The target is an anti-anti-sigma regulatory factor (antagonist of anti-sigma factor) from Gammaproteobacteria.

Target sequence: MNPGKILVAQSQGIYIVKFLGDVRLNLCSTLDQYTDQMFADEFFKTVIIDLTETDCIDSTCLGQLAKISILYKEKYGQLPTIVSTRDDVNRILTSMGFDQVFYIVNELVSKVEYLEELPEQTVSEEQMKKQVLQAHKLLMDMNENNRDAFQDLVKSLEEN

Starting nanobody binder, numbered sequentially like the target: QVQLQESGGGLVQAGGSLRLSCAASGNNFSEMPMGWYRQAPGKEREFVAGIFLSFAGYADSVKGRFTISRDNAKNTVYLQMNSLKPEDTAVYYCAALDLGRIMTYWGQGTQVTVSS

All structures and binding outcomes here are computed, and none is measured.

## Variant 1: position 100

Changing Gly100 to Ser in the binder's CDR3 leaves predicted affinity essentially unchanged. The glycine only grazes target Cys56, Ile57, Asp58 and Ile92, whereas the serine hydrogen-bonds to target Arg24. Elsewhere, binder Phe47 loses its packing against target Lys155, which may offset the new bond. The starting sequence remains the working design.

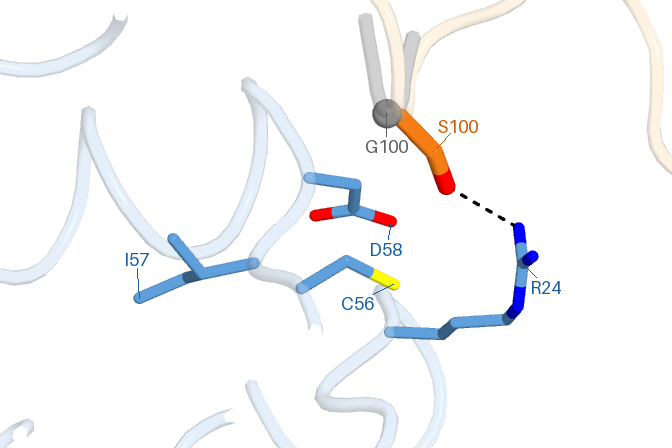
Gly100 to Ser near target Arg24, Cys56, Ile57 and Asp58, with the old residue gray, the new one orange and the target blue. Dashes in these pictures mark polar contacts in a single prediction; the description keeps to bonds found in a majority of the models.

## Variant 2: positions 50, 55 and 100

With Gly50 to Asn and Phe55 to Val in CDR2, plus Gly100 to Pro, predicted binding is weaker. Binder Phe55 lies against target Glu125, Glu126 and Lys129, and Gly50 brushes target Ser156. The variant has no reliable placement, so its contacts are unknown. Loss of the ring or a stiffer CDR3 could contribute. The edits are dropped.

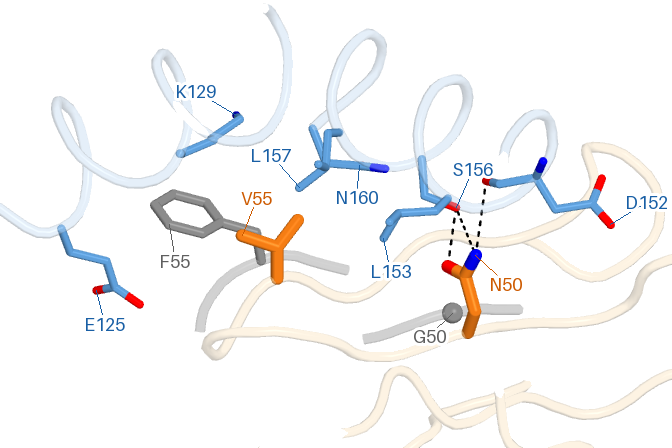
Phe55 to Val and Gly50 to Asn, with target Glu125, Lys129 and Ser156.

## Variant 3: positions 28, 53 and 58

Asn28 to Asp in CDR1, with Leu53 to Tyr and Tyr58 to Arg in CDR2, holds predicted affinity about level. Binder Tyr53 keeps the leucine's packing with target Met128 but not Glu125. Positions 28 and 58 give up faint contacts with target Arg24 and Glu159, respectively.

Binder Phe55 gains target Leu157, Ala56 loses its backbone hydrogen bond to target Asn160, and Asp60 no longer sits near the like charge of target Glu159. These shifts may cancel, and the working design stands.

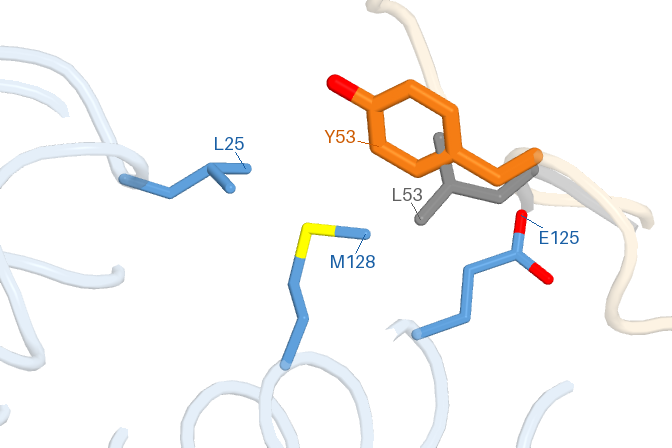
Leu53 to Tyr beside target Leu25, Glu125 and Met128.

## Variant 4: positions 55, 59 and 102

Predicted affinity falls sharply with Phe55 to Gln, Ala59 to Gln in CDR2 and Ile102 to Val in CDR3. Binder Ala59 has no persistent target contact, but Ile102 rests against target Ser59, Met96 and Phe150. No dependable complex emerges. The variant removes a ring and shortens a hydrophobic contact residue at once, so the cause is unresolved. It is discarded.

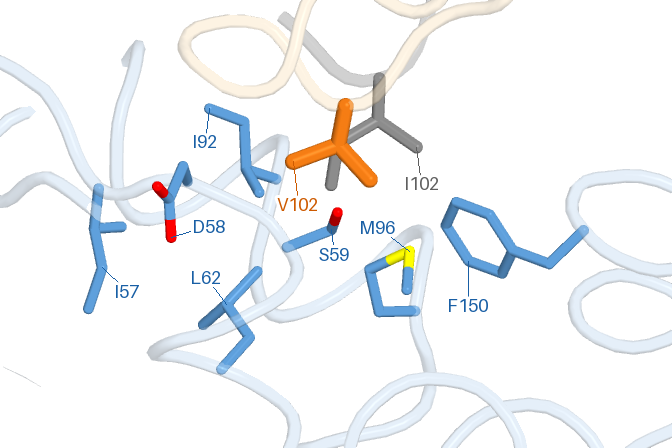
Ile102 to Val among target Ser59, Leu62, Ile92, Met96 and Phe150.

## Variant 5: position 97

Leu97 to Val in CDR3 makes predicted binding much weaker. The binder's leucine contacts target Phe150 and Leu153, and with valine the binding position becomes uncertain. Valine is also hydrophobic, but it is shorter and branches next to the backbone, so it probably cannot reach this nonpolar patch in the same way. Leu97 stays.

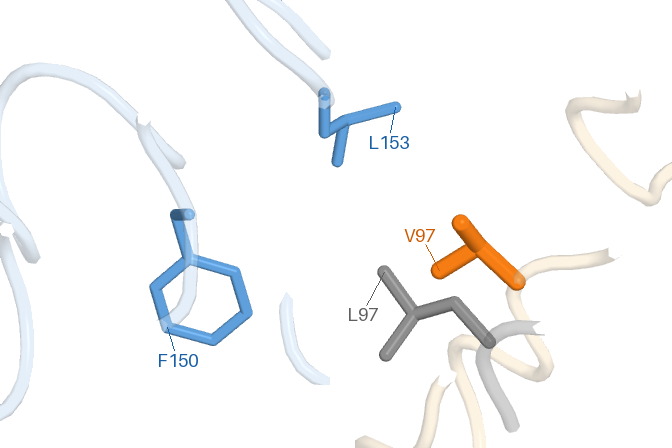
Leu97 to Val next to target Phe150 and Leu153.

## Variant 6: position 55

When the only edit is Phe55 to Leu, predicted affinity decreases. The binder's ring lies along target Glu125, Glu126 and Lys129, while the leucine variant cannot be placed with confidence. These charged residues have nonpolar stems, which a broad, flat ring probably covers better than a branched chain. The edit is not kept.

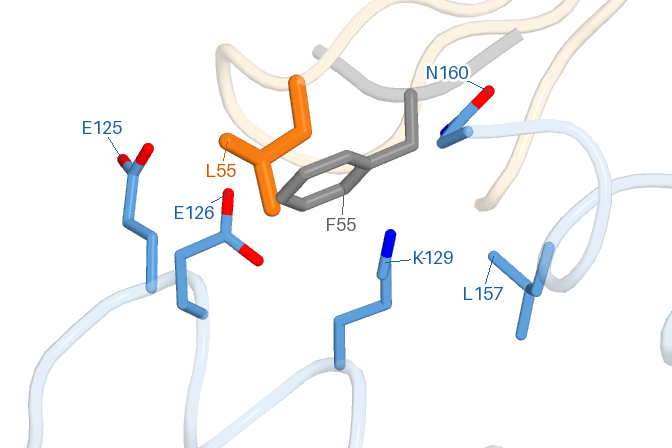
Phe55 to Leu near target Glu125, Glu126 and Lys129.

## Variant 7: position 57

The modelled interface deteriorates severely with Gly57 to Leu in CDR2. The binder's glycine lightly touches target Ser156, Glu159 and Asn160, and the variant yields no trustworthy arrangement. There may be no room for a bulky side chain, or the loop may need glycine's backbone freedom. Gly57 is retained.

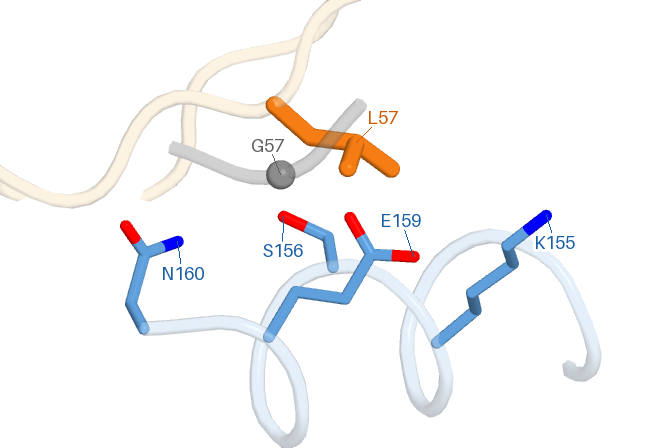
Gly57 to Leu beside target Lys155, Ser156, Glu159 and Asn160.

## Variant 8: position 55

With Phe55 to Tyr, predicted affinity increases. The binder's ring still lies against target Glu125 and Lys129, though no longer Glu126. The added hydroxyl plausibly suits these charged surroundings, but no new hydrogen bond appears, so the contacts do not fully explain the gain. This variant becomes the working design.

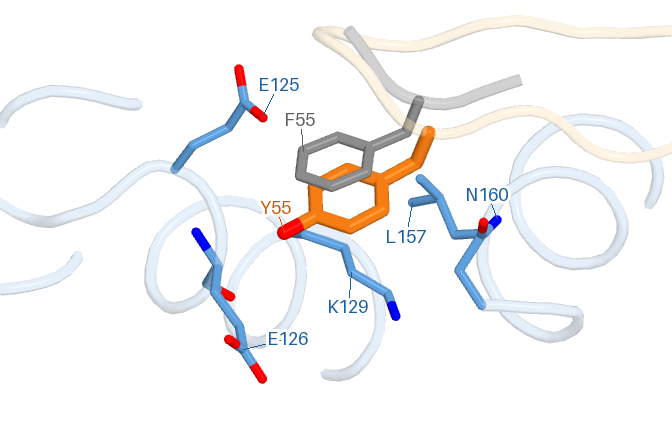
Phe55 to Tyr near target Glu125, Glu126 and Lys129.

## Variant 9: positions 55, 59 and 102

Combining Tyr55 to Ile, Ala59 to Asp and Ile102 to Leu gives far weaker predicted binding. The model finds no convincing placement. The edits remove the binder's ring from target Glu125 and Lys129, put a charge where alanine skims target Lys155, and reshape the side chain facing target Met96 and Phe150. Their effects cannot be separated, and none is kept.

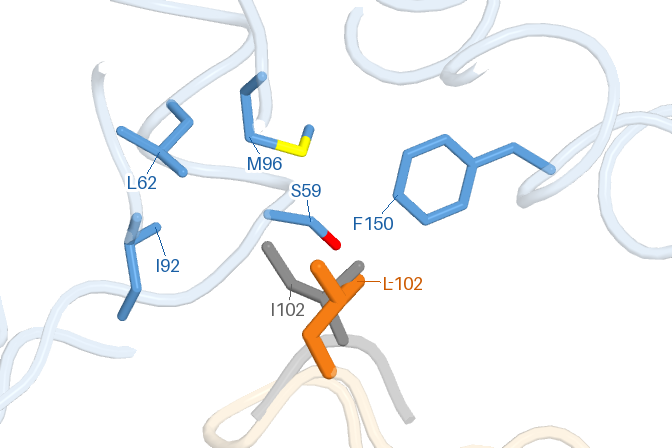
Ile102 to Leu, laid onto the earlier design's pose, with target Ser59, Met96 and Phe150.

## Variant 10: positions 28, 54 and 100

Asn28 to Thr, Ser54 to Asp in CDR2 and Gly100 to Leu together cause a large fall in predicted affinity. Binder Asn28 and Gly100 touch the target only lightly, but Ser54 hydrogen-bonds to target Glu125. Aspartate would replace that donor with a negative charge facing another. Repulsion is plausible but unconfirmed, since the edits come together and the complex is poorly defined. The working design is unchanged.

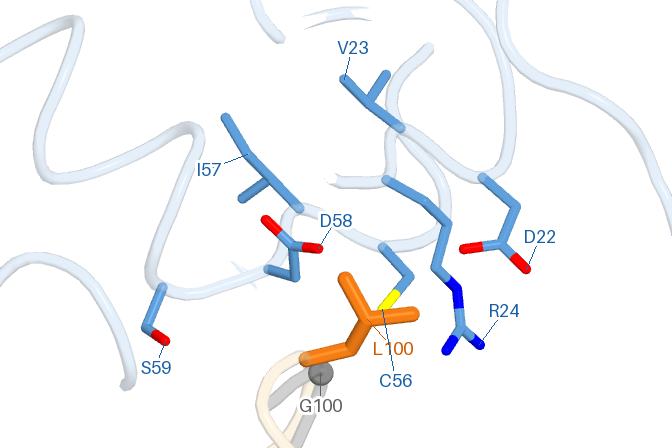
Gly100 to Leu, laid onto the earlier design's pose, near target Arg24, Cys56 and Asp58.

## Variant 11: position 52

Predicted affinity decreases steeply with Phe52 to Asp in CDR2. The binder's phenylalanine sits against target Val132 and Leu157, and the variant has no credible binding position. Aspartate probably both forfeits this hydrophobic packing and brings a charge to a surface that cannot compensate for it. Phe52 stays.

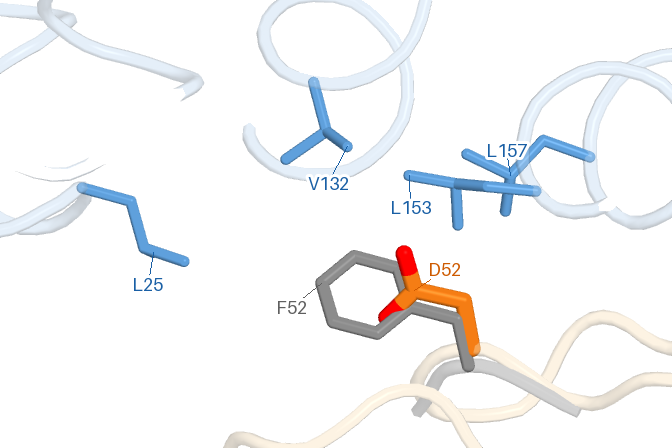
Phe52 to Asp, laid onto the earlier design's pose, among target Leu25, Val132, Leu153 and Leu157.

## Variant 12: positions 50, 51 and 55

With Gly50 to Asn, Ile51 to Ala and Tyr55 to Phe, all in CDR2, the modelled interface deteriorates. Binder Asn50 forms a hydrogen bond to target Ser156, while Ala51 loses the isoleucine's slight contact with that residue. Phe55 still meets target Glu125 and Lys129, but binder Phe47 loses target Asp152 and Lys155. The lost packing and the reversal of the earlier tyrosine edit may outweigh the new bond. The variant is set aside.

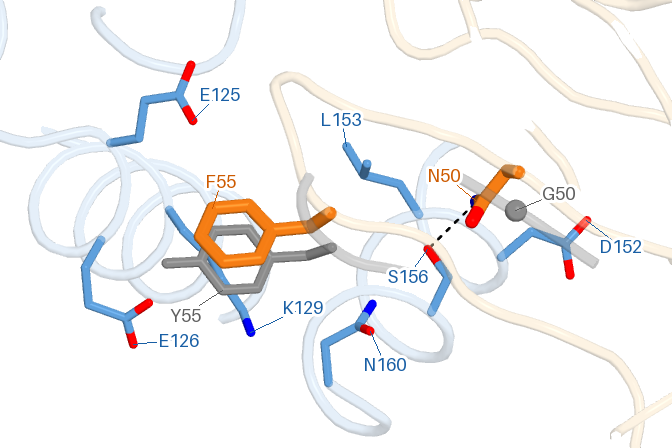
Tyr55 to Phe and Gly50 to Asn, with target Glu125, Lys129, Asp152 and Ser156.

## Variant 13: positions 55, 58 and 99

Predicted binding is much weaker after Tyr55 to Asn, Tyr58 to Trp and, in CDR3, Leu99 to Gly. No reliable complex results. Binder Tyr58 is only marginally in contact with target Lys155 and Glu159, whereas Leu99 forms a backbone-to-backbone hydrogen bond with target Ser59. Glycine could still make that bond but may loosen the loop, and the ring at position 55 is also gone. The edits are dropped.

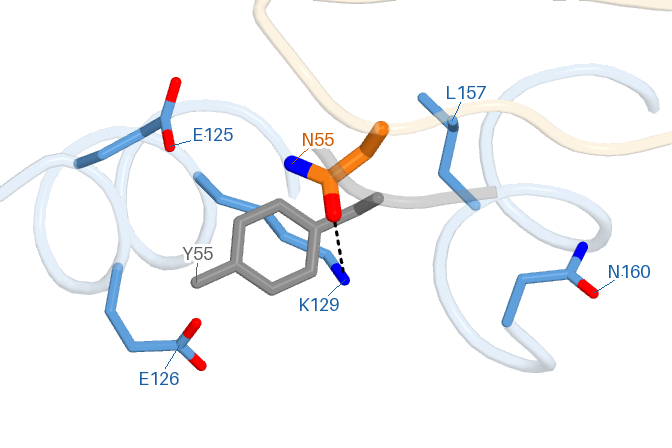
Tyr55 to Asn near target Glu125, Glu126 and Lys129.

## Variant 14: positions 33, 97 and 102

Pro33 to Gly in CDR1, Leu97 to Val and Ile102 to Leu make the modelled interface deteriorate greatly. Binder Pro33 and Leu97 both contact target Leu153, and Ile102 meets target Ser59, Met96 and Phe150. The variant's contacts cannot be determined. Valine at position 97 is already unfavorable alone and may suffice to explain the result. Nothing is carried forward.

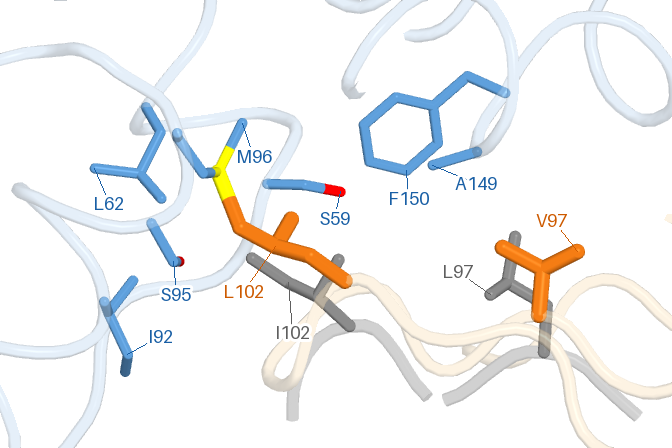
Ile102 to Leu and Leu97 to Val, with target Ser59, Met96 and Phe150.

## Variant 15: position 33

With Pro33 to Phe, predicted affinity rises sharply. The binder's proline contacts only target Leu153, while phenylalanine extends across Asp152, Leu153 and Ser156. The larger ring probably fills space along this helix that proline leaves open. The variant, which also carries Tyr55, becomes the working design.

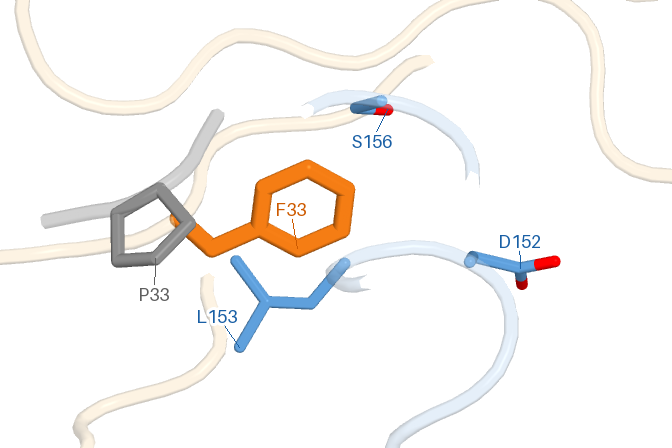
Pro33 to Phe against target Asp152, Leu153 and Ser156.

## Variant 16: position 31

Glu31 to Leu in CDR1 has no appreciable effect on predicted binding. The binder's glutamate forms a salt bridge with target Arg24 in the starting design but only grazes it in the working design, and leucine makes no lasting contact. The pairing therefore seems to contribute little here. Glu31 remains.

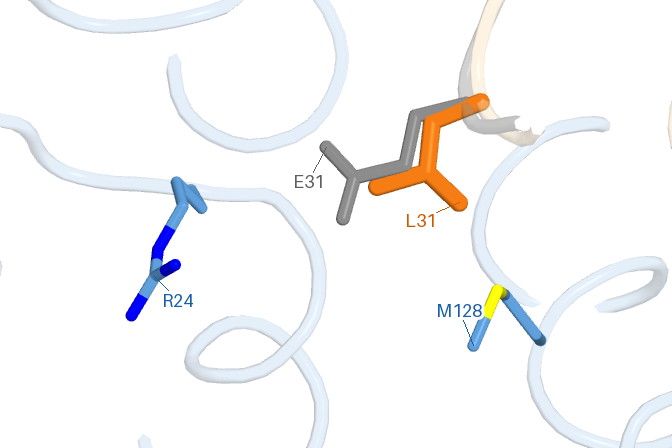
Glu31 to Leu near target Arg24 and Met128.

## Variant 17: positions 53, 99 and 101

Leu53 to Tyr, with Leu99 to Tyr and Arg101 to Leu in CDR3, produces a large decrease in predicted affinity. Binder Tyr53 adds target Leu25 to its contacts with Glu125 and Met128. Tyr99 keeps the backbone bond to target Ser59 and exchanges packing with target His136 for Asp58 and Leu153. Leu101 removes a like charge near target Arg24, while binder Phe33 loses target Ser156.

Several of these shifts look favorable, so the contacts do not account for so large a loss. The variant is discarded.

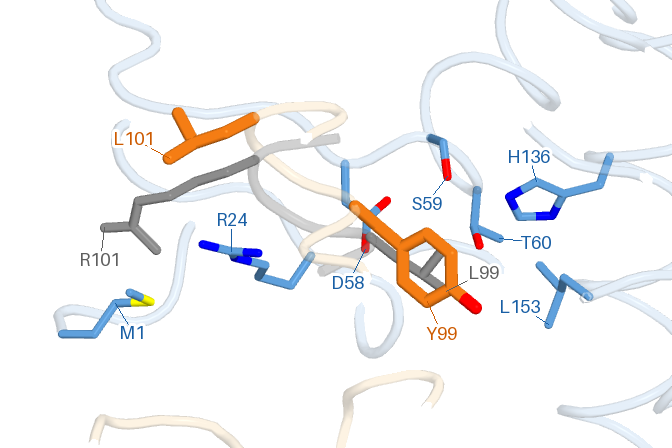
Leu99 to Tyr and Arg101 to Leu, with target Arg24, Asp58, Ser59, His136 and Leu153.

## Variant 18: positions 34, 100 and 103

With Met34 to Val in CDR1, and Gly100 to Leu and Met103 to Arg in CDR3, the modelled interface improves. Binder Leu100 turns the glycine's light touches into packing against target Arg24, Cys56 and Asp58. Positions 34 and 103 have no consistent target contact before or after. Binder Tyr55 gains a hydrogen bond to the backbone of target Glu126, while Ile102 loses target Phe150.

The leucine's packing may help, but no variant isolates it, and the same edit appears in the unfavorable variant 10. All three edits enter the working design.

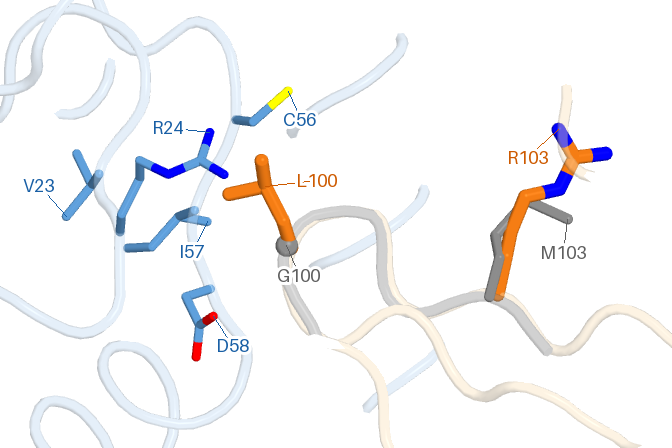
Gly100 to Leu and Met103 to Arg, with target Arg24, Cys56, Ile57 and Asp58.

## Final design and target preferences

The best design overall carries Pro33 to Phe, Met34 to Val, Phe55 to Tyr, Gly100 to Leu and Met103 to Arg. Its predicted binding is far stronger than that of the starting design, and its interface is modelled with confidence.

Final sequence: QVQLQESGGGLVQAGGSLRLSCAASGNNFSEMFVGWYRQAPGKEREFVAGIFLSYAGYADSVKGRFTISRDNAKNTVYLQMNSLKPEDTAVYYCAALDLLRIRTYWGQGTQVTVSS

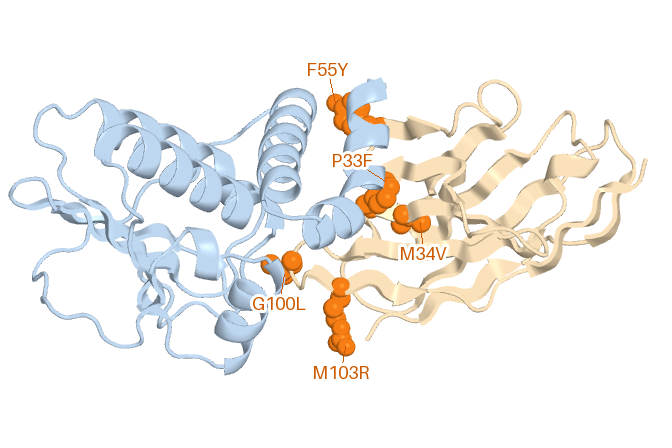
The final complex, with the target pale blue, the binder pale orange and side chains that differ from the start as orange spheres.

The predictions favor large nonpolar side chains against the target's helices. Single edits support binder Phe33 over target Asp152, Leu153 and Ser156, Phe52 against target Val132 and Leu157, and Leu97 against target Phe150. Binder position 55, along target Glu125 and Lys129, favors an aromatic ring, with tyrosine ahead of phenylalanine.

Support is less direct for binder Leu100 beside target Arg24, Cys56 and Asp58, Ile102 against target Met96, a hydrogen-bond donor at position 54 for target Glu125, and the backbone bond from Leu99 to target Ser59. Binder framework residues Tyr37 and Phe47 also contact target Asp152 but are never varied.

The predictions disfavor aspartate at binder position 52, loss of the ring at 55, bulk at Gly57 and shortening of Leu97. An added hydrogen bond does not guarantee a gain, and the models mainly favor side chains whose size and shape fit the surface they cover.